The target was single-stranded DNA-binding protein, and the binder was a 75-residue minibinder.

Target sequence: MNKIAATGRVVADAELRFTAAGDPIASFRLASDVGFGDKKTTNWFACQIWGKRGEALAPHLTKGQQVTVFGQLTLREWTNKDGVKAISPDIRVDEIELQGGKQSTAPAKDGGSAPFHVTDEMIPF

Starting binder: SNAEEVRRVERALRRLAKTMSGMELIRWLQRRYPILIEPPPGLEEMSDEETIRILLREFRGWLVAYRRYKRRKAQ

All structures and binding effects here were predicted by a model, so experiments might tell a different story.

The first mutant, P34E, ranked far lower than the starting design. P34 sat in a binder loop, where its backbone hydrogen-bonded to the backbone of the target's strand residue F18. With glutamate, the model could not place the binder reliably. Proline restricts the backbone, so it may have held the loop in shape for that pairing. The starting design remained the template, the best so far on which each new mutant was built.

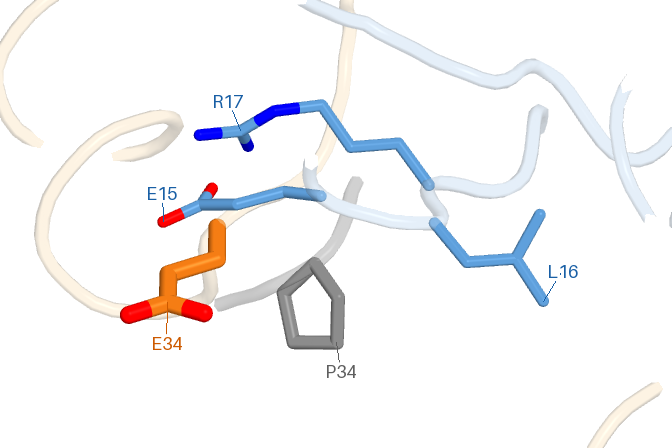
P34E is laid onto the earlier pose near target E15, L16 and R17, with the old side chain gray, the new one orange and target residues blue. Throughout, dashed lines are the polar contacts of just the one model drawn; a bond that most other predictions lack is treated as absent in the text.

Next came S21N with Y69E, and predicted binding was much weaker. The binder's loop residue S21 had rested against target N80, while Y69, in helix 3, had covered target L16 and F18. No dependable pose remained. A charged glutamate seems a poor replacement for a ring on that hydrophobic patch, although the two swaps could not be judged separately.

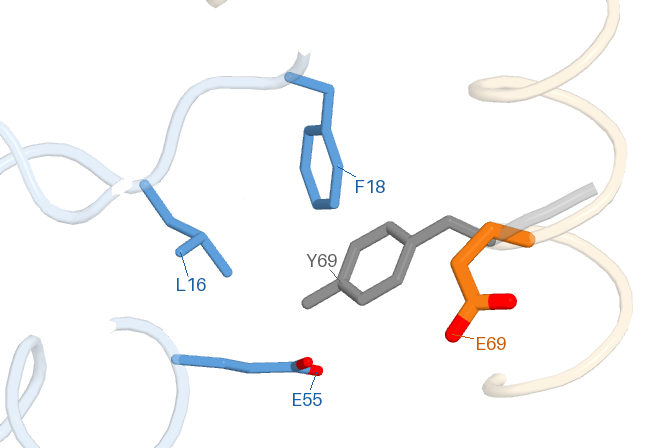
Y69E is laid onto the earlier pose, with target L16, F18 and E55.

I35Y came out far behind in the prediction. The binder's loop residue I35 had hydrogen-bonded through its backbone to target R17, and the mutant had no convincing placement. Tyrosine offers the same backbone atoms, so the trouble may have been fitting its larger ring without disturbing the loop.

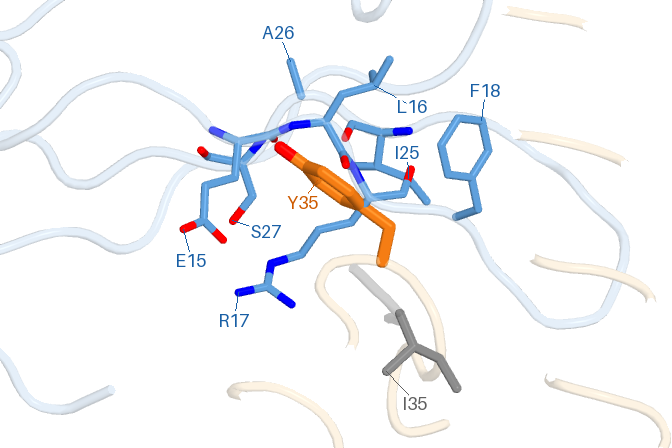
I35Y is laid onto the earlier pose, among target residues including L16, R17, F18 and I25.

Combining Y33S and L36E in the same loop was expected to reduce affinity sharply. The backbone of Y33 had bonded to target R17. L36 had paired its backbone with target F18 and set its side chain against target T19, I25, Q48 and W50. The pose became uncertain. Placing a charge against I25 and W50 could have been costly, but so could removing the ring at binder position 33.

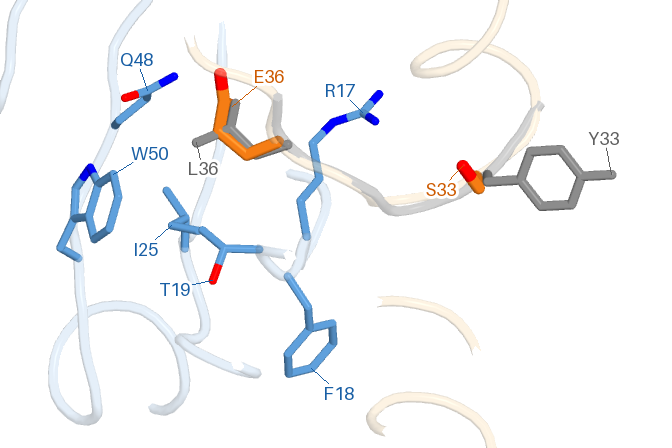
L36E and Y33S are laid onto the earlier pose, with target R17, F18, T19, I25, Q48 and W50.

The M20E mutant ranked far below the template. M20, in the loop after the binder's first helix, had made a backbone hydrogen bond to target K81. A glutamate near a lysine might seem attractive, yet the model settled on no reliable complex. Perhaps methionine supported the binder's own fold, though the contacts did not reveal the cause.

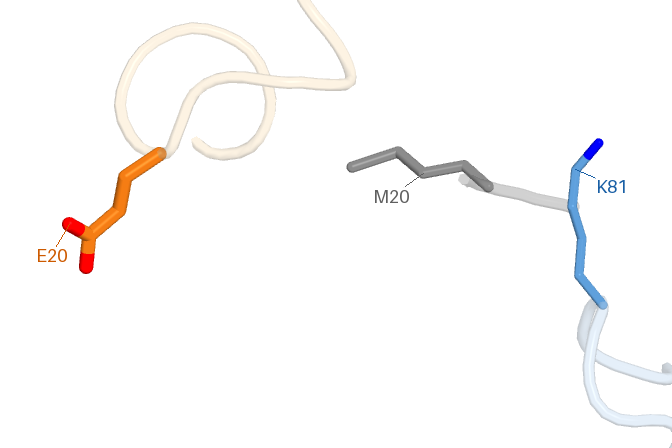
M20E is laid onto the earlier pose beside target K81.

With E45S and A65N together, predicted binding was much stronger. Binder position 45, in a loop, had no lasting contact with the target before or after. In helix 3, A65 had only grazed target T19, A20 and G22, whereas N65 hydrogen-bonded to the backbone of target A20 and A21 and lay against G22. Meanwhile, the binder's Y69 lost touch with target L16. An amide suits a turn with exposed backbone groups, making N65 a plausible source of the gain, but neither swap was tested alone. Both entered the template.

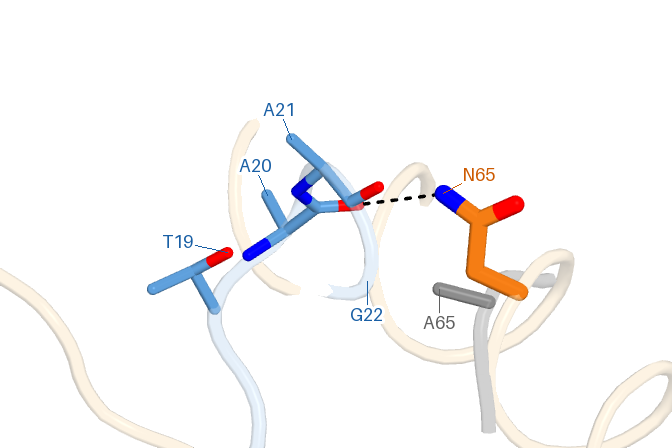
A65N is shown with target T19, A20, A21 and G22.

Q30M, in helix 2, ranked lower than this new template. The backbone bond to target R17 survived and the methionine reached target F125, but the binder shifted. Its M23 and P39 also met F125, and its R31 formed a salt bridge with target D120. In exchange, binder A17, S21 and M23 let go of target K81, N80 and W78, respectively. Engaging the target's tail apparently did not make up for those losses.

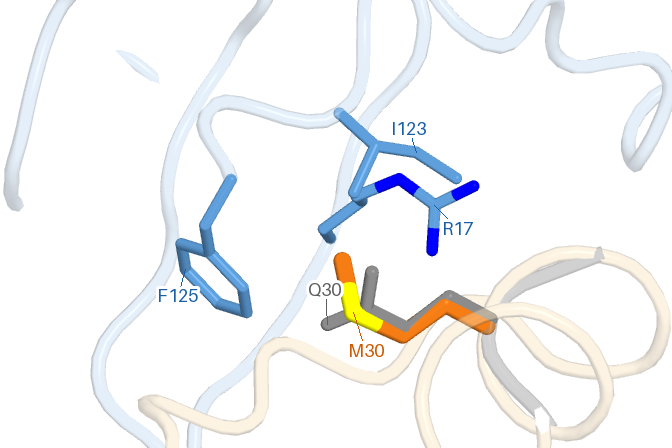
Q30M is shown with the old binder laid onto the new pose, near target R17, I123 and F125.

The pair S21L and E58K came out well behind in the prediction. Leucine lost the contact that serine had made with target N80, while K58, in helix 3, leaned on target A20, which glutamate had only brushed. The pose moved, and binder W62 gained a backbone bond with A20. However, binder A17, M23 and E24 parted from target K81, W78 and N80, respectively. Again a lower rank accompanied a retreat from that stretch, though either swap could have been responsible.

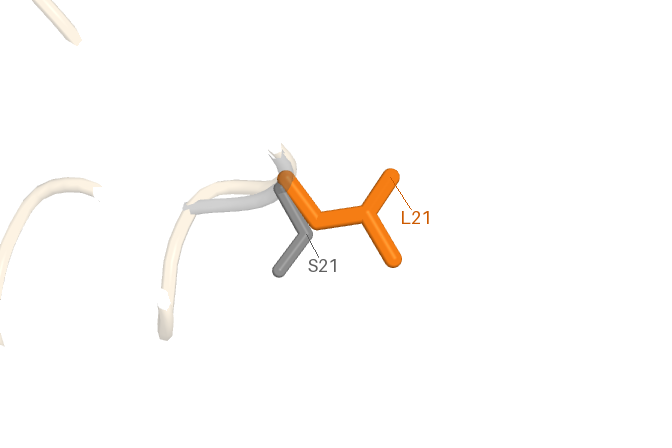
S21L is shown with the old binder laid onto the new pose and no target residue close enough to draw.

For I35A, predicted binding was far weaker. The binder could no longer be positioned with confidence, so the backbone bond from this position to target R17 was in doubt. Since both a larger and a smaller side chain had fared badly, isoleucine's particular size and shape probably helped support the loop.

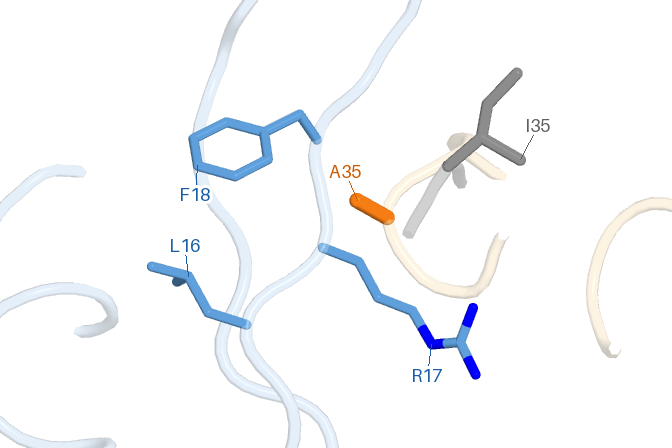
I35A is laid onto the earlier pose, with target L16, R17 and F18.

A17V, in helix 1, ranked about level with the template. Alanine's backbone had hydrogen-bonded to target K81, while valine kept no consistent contact with the target. That bond therefore seemed dispensable on its own. The template kept its alanine.

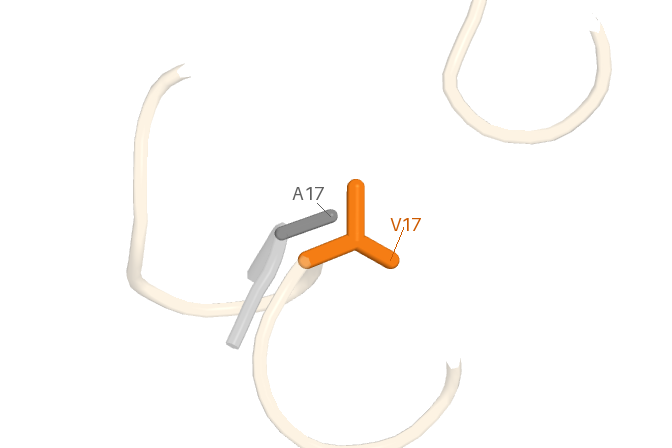
A17V is shown with no target residue close enough to draw.

The mutant carrying M20S and R31W ranked much lower. By then the binder's M20 only skimmed target K81, and R31, in helix 2, had no stable partner on the target. Even so, the model found no trustworthy pose, which such sparse contacts could not explain. The result fitted a structural role for M20, but the bulky tryptophan might equally have interfered.

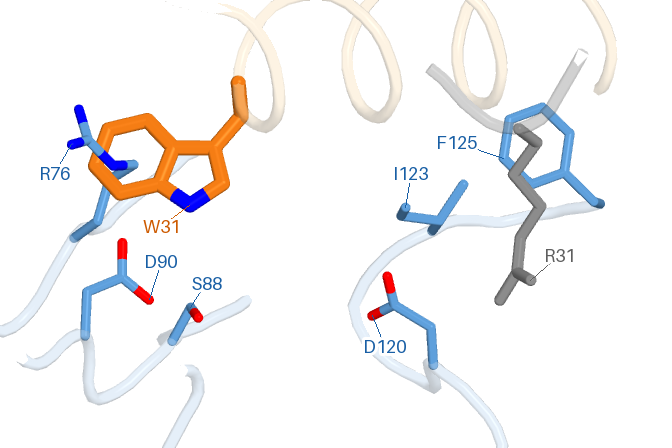
R31W is laid onto the earlier pose, with target R76, S88, D90, D120, I123 and F125.

E58S was expected to reduce affinity. Both side chains at this helix 3 position made only glancing contact with target A20, although, elsewhere, binder E24 lost its contact with target N80. The effect may have been indirect, since serine generally stabilizes a helix less well than glutamate.

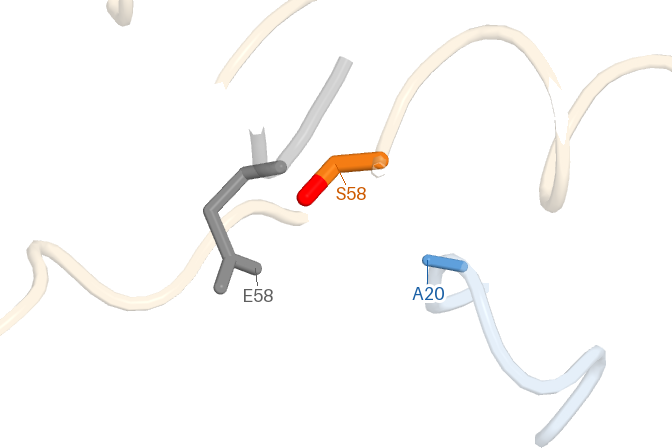
E58S is shown beside target A20.

R27M came out ahead in the prediction. In the template, this helix 2 arginine lay against target W78, and methionine did the same. With the partner unchanged, the explanation may lie in the chemistry: methionine offers a flexible, nonpolar surface to the tryptophan ring without a charge that needs solvating. M27 was carried forward.

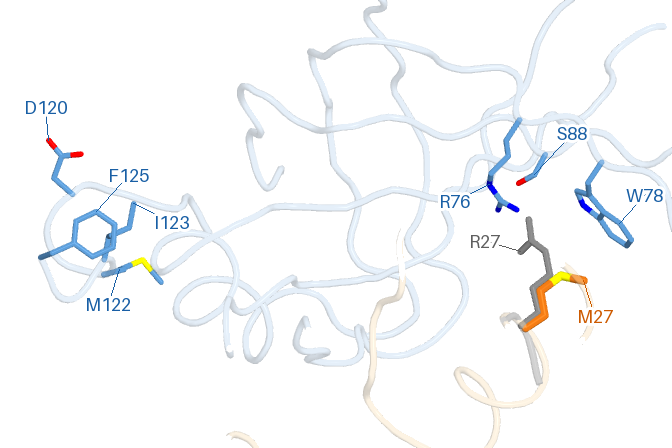
R27M is shown among target residues including R76, W78, S88 and F125.

L36Y was expected to enhance affinity. In the template, the binder's leucine paired its backbone with target F18 and touched target I25 and W50. Tyrosine kept all of this and also reached target Q48. Further along the binder loop, E38 left target W50 for a salt bridge with target R76, P39 settled against R76, and E44 met target W78. Binder S21 lost its contact with target N80. A ring with a polar tip plausibly suited this mix of hydrophobic and amide side chains, and the new loop contacts may have helped too. Y36 joined the template.

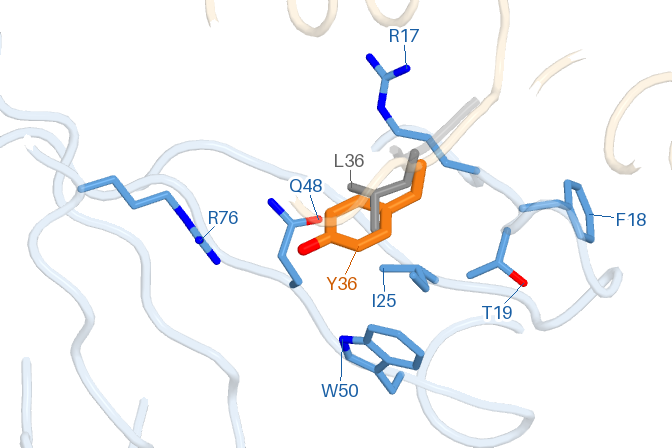
L36Y is shown with target R17, F18, T19, I25, Q48, W50 and R76.

Q30E together with I35V ranked lower. Both binder positions kept their backbone bonds to target R17. Binder M23 gained a contact with target R76, but E38 and P39 lost theirs, and E24 came away from target W78. The smaller valine may have supported the loop less well, in keeping with the other swaps at 35, although the added charge at 30 could also have mattered.

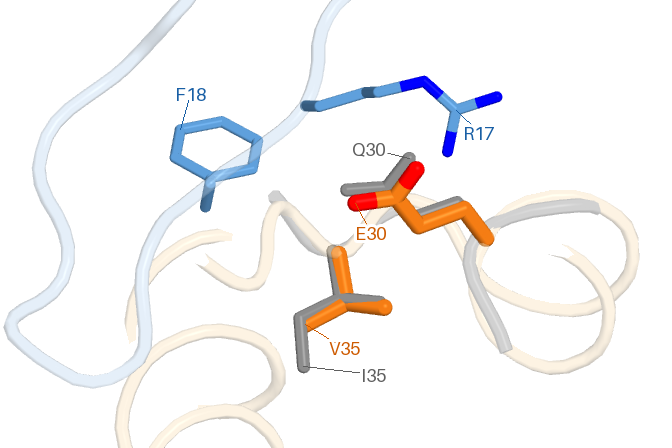
I35V and Q30E are shown with target R17 and F18.

M23F left predicted binding essentially unchanged. In helix 2, methionine had rested on target W78, and phenylalanine extended that contact to target R76 and S88. Either hydrophobic side chain seemed to serve, and touching more of the target brought no clear benefit. M23 stayed.

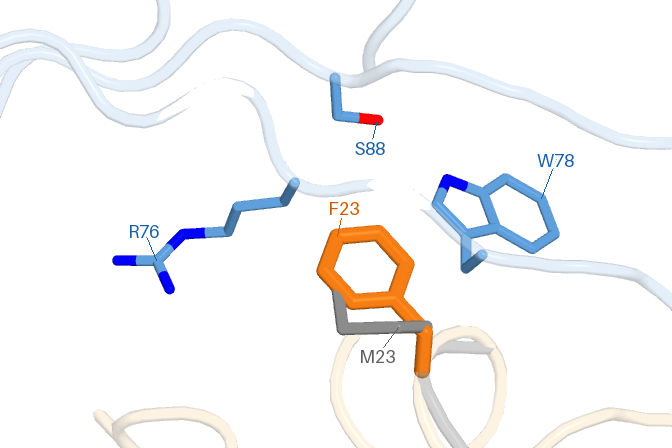
M23F is shown with the old binder laid onto the new pose, near target R76, W78 and S88.

Q30A came out about even in the prediction. Alanine kept the backbone hydrogen bond to target R17, suggesting that glutamine's side chain contributed little. The earlier setback with methionine thus probably reflected what that swap added rather than the loss of the amide. The template retained Q30.

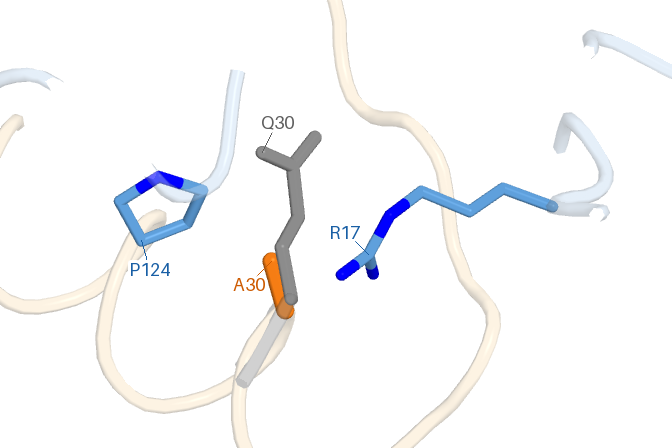
Q30A is shown with target R17 and P124.

With E44Q, the rank hardly moved. Glutamate and glutamine at this binder loop position both lay against target W78 and hydrogen-bonded to the backbone of target T79. The negative charge appeared unnecessary when a neutral side chain of similar shape could do the same job. The swap was not kept.

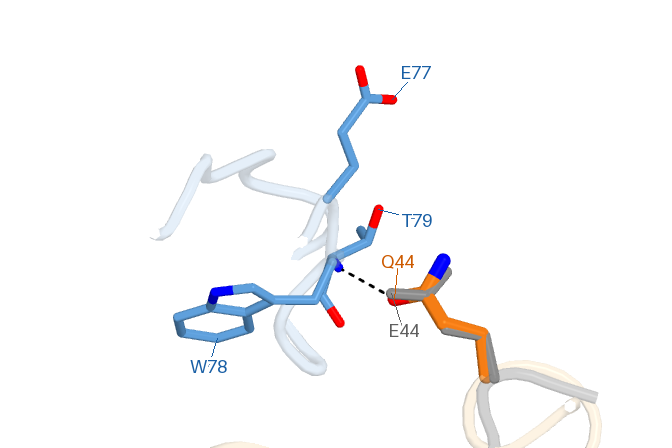
E44Q is shown with target E77, W78 and T79.

The best design overall was the template carrying R27M, L36Y, E45S and A65N. It ranked far higher than the starting binder, and its interface was predicted with confidence.

Final binder: SNAEEVRRVERALRRLAKTMSGMELIMWLQRRYPIYIEPPPGLESMSDEETIRILLREFRGWLVNYRRYKRRKAQ

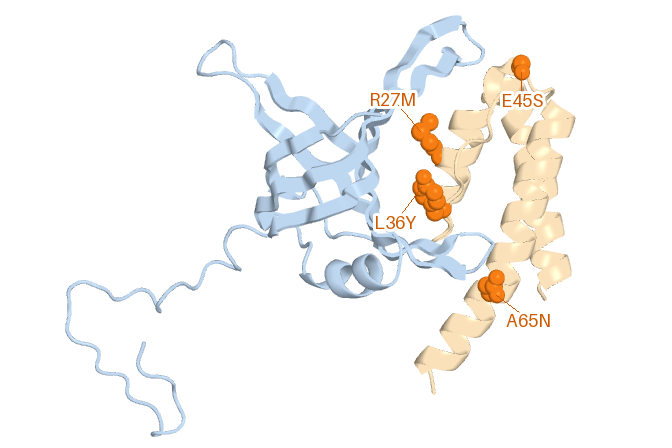
The whole final complex is shown with the target pale blue, the binder pale orange and the side chains that differ from the start as orange spheres.

For this target, the predictions favored a binder loop, residues 33 to 36, that offered its backbone to target R17 and F18. That loop did best with proline at 34, isoleucine at 35 and tyrosine at 36, where the ring met target I25, Q48 and W50. In helix 3, the aromatic W62, Y66 and Y69 covered target F18, and asparagine at 65, favored together with serine at 45, bonded to the backbone of target A20 and A21.

Around target W78, the predictions favored methionine at binder position 27, and accepted methionine or phenylalanine at 23 and glutamate or glutamine at 44. Binder E38 and D48 supplied salt bridges to target R76 and K81, though neither was swapped to test its worth. Positions 17 and 30 tolerated valine and alanine, respectively.

The predictions argued against replacing the binder's M20, P34 or E58, resizing I35, or trading contacts around target W78 to K81 for the target's tail. Glutamate at binder position 36 or 69, facing hydrophobic target residues, also looked best avoided, although each was tried only alongside another swap.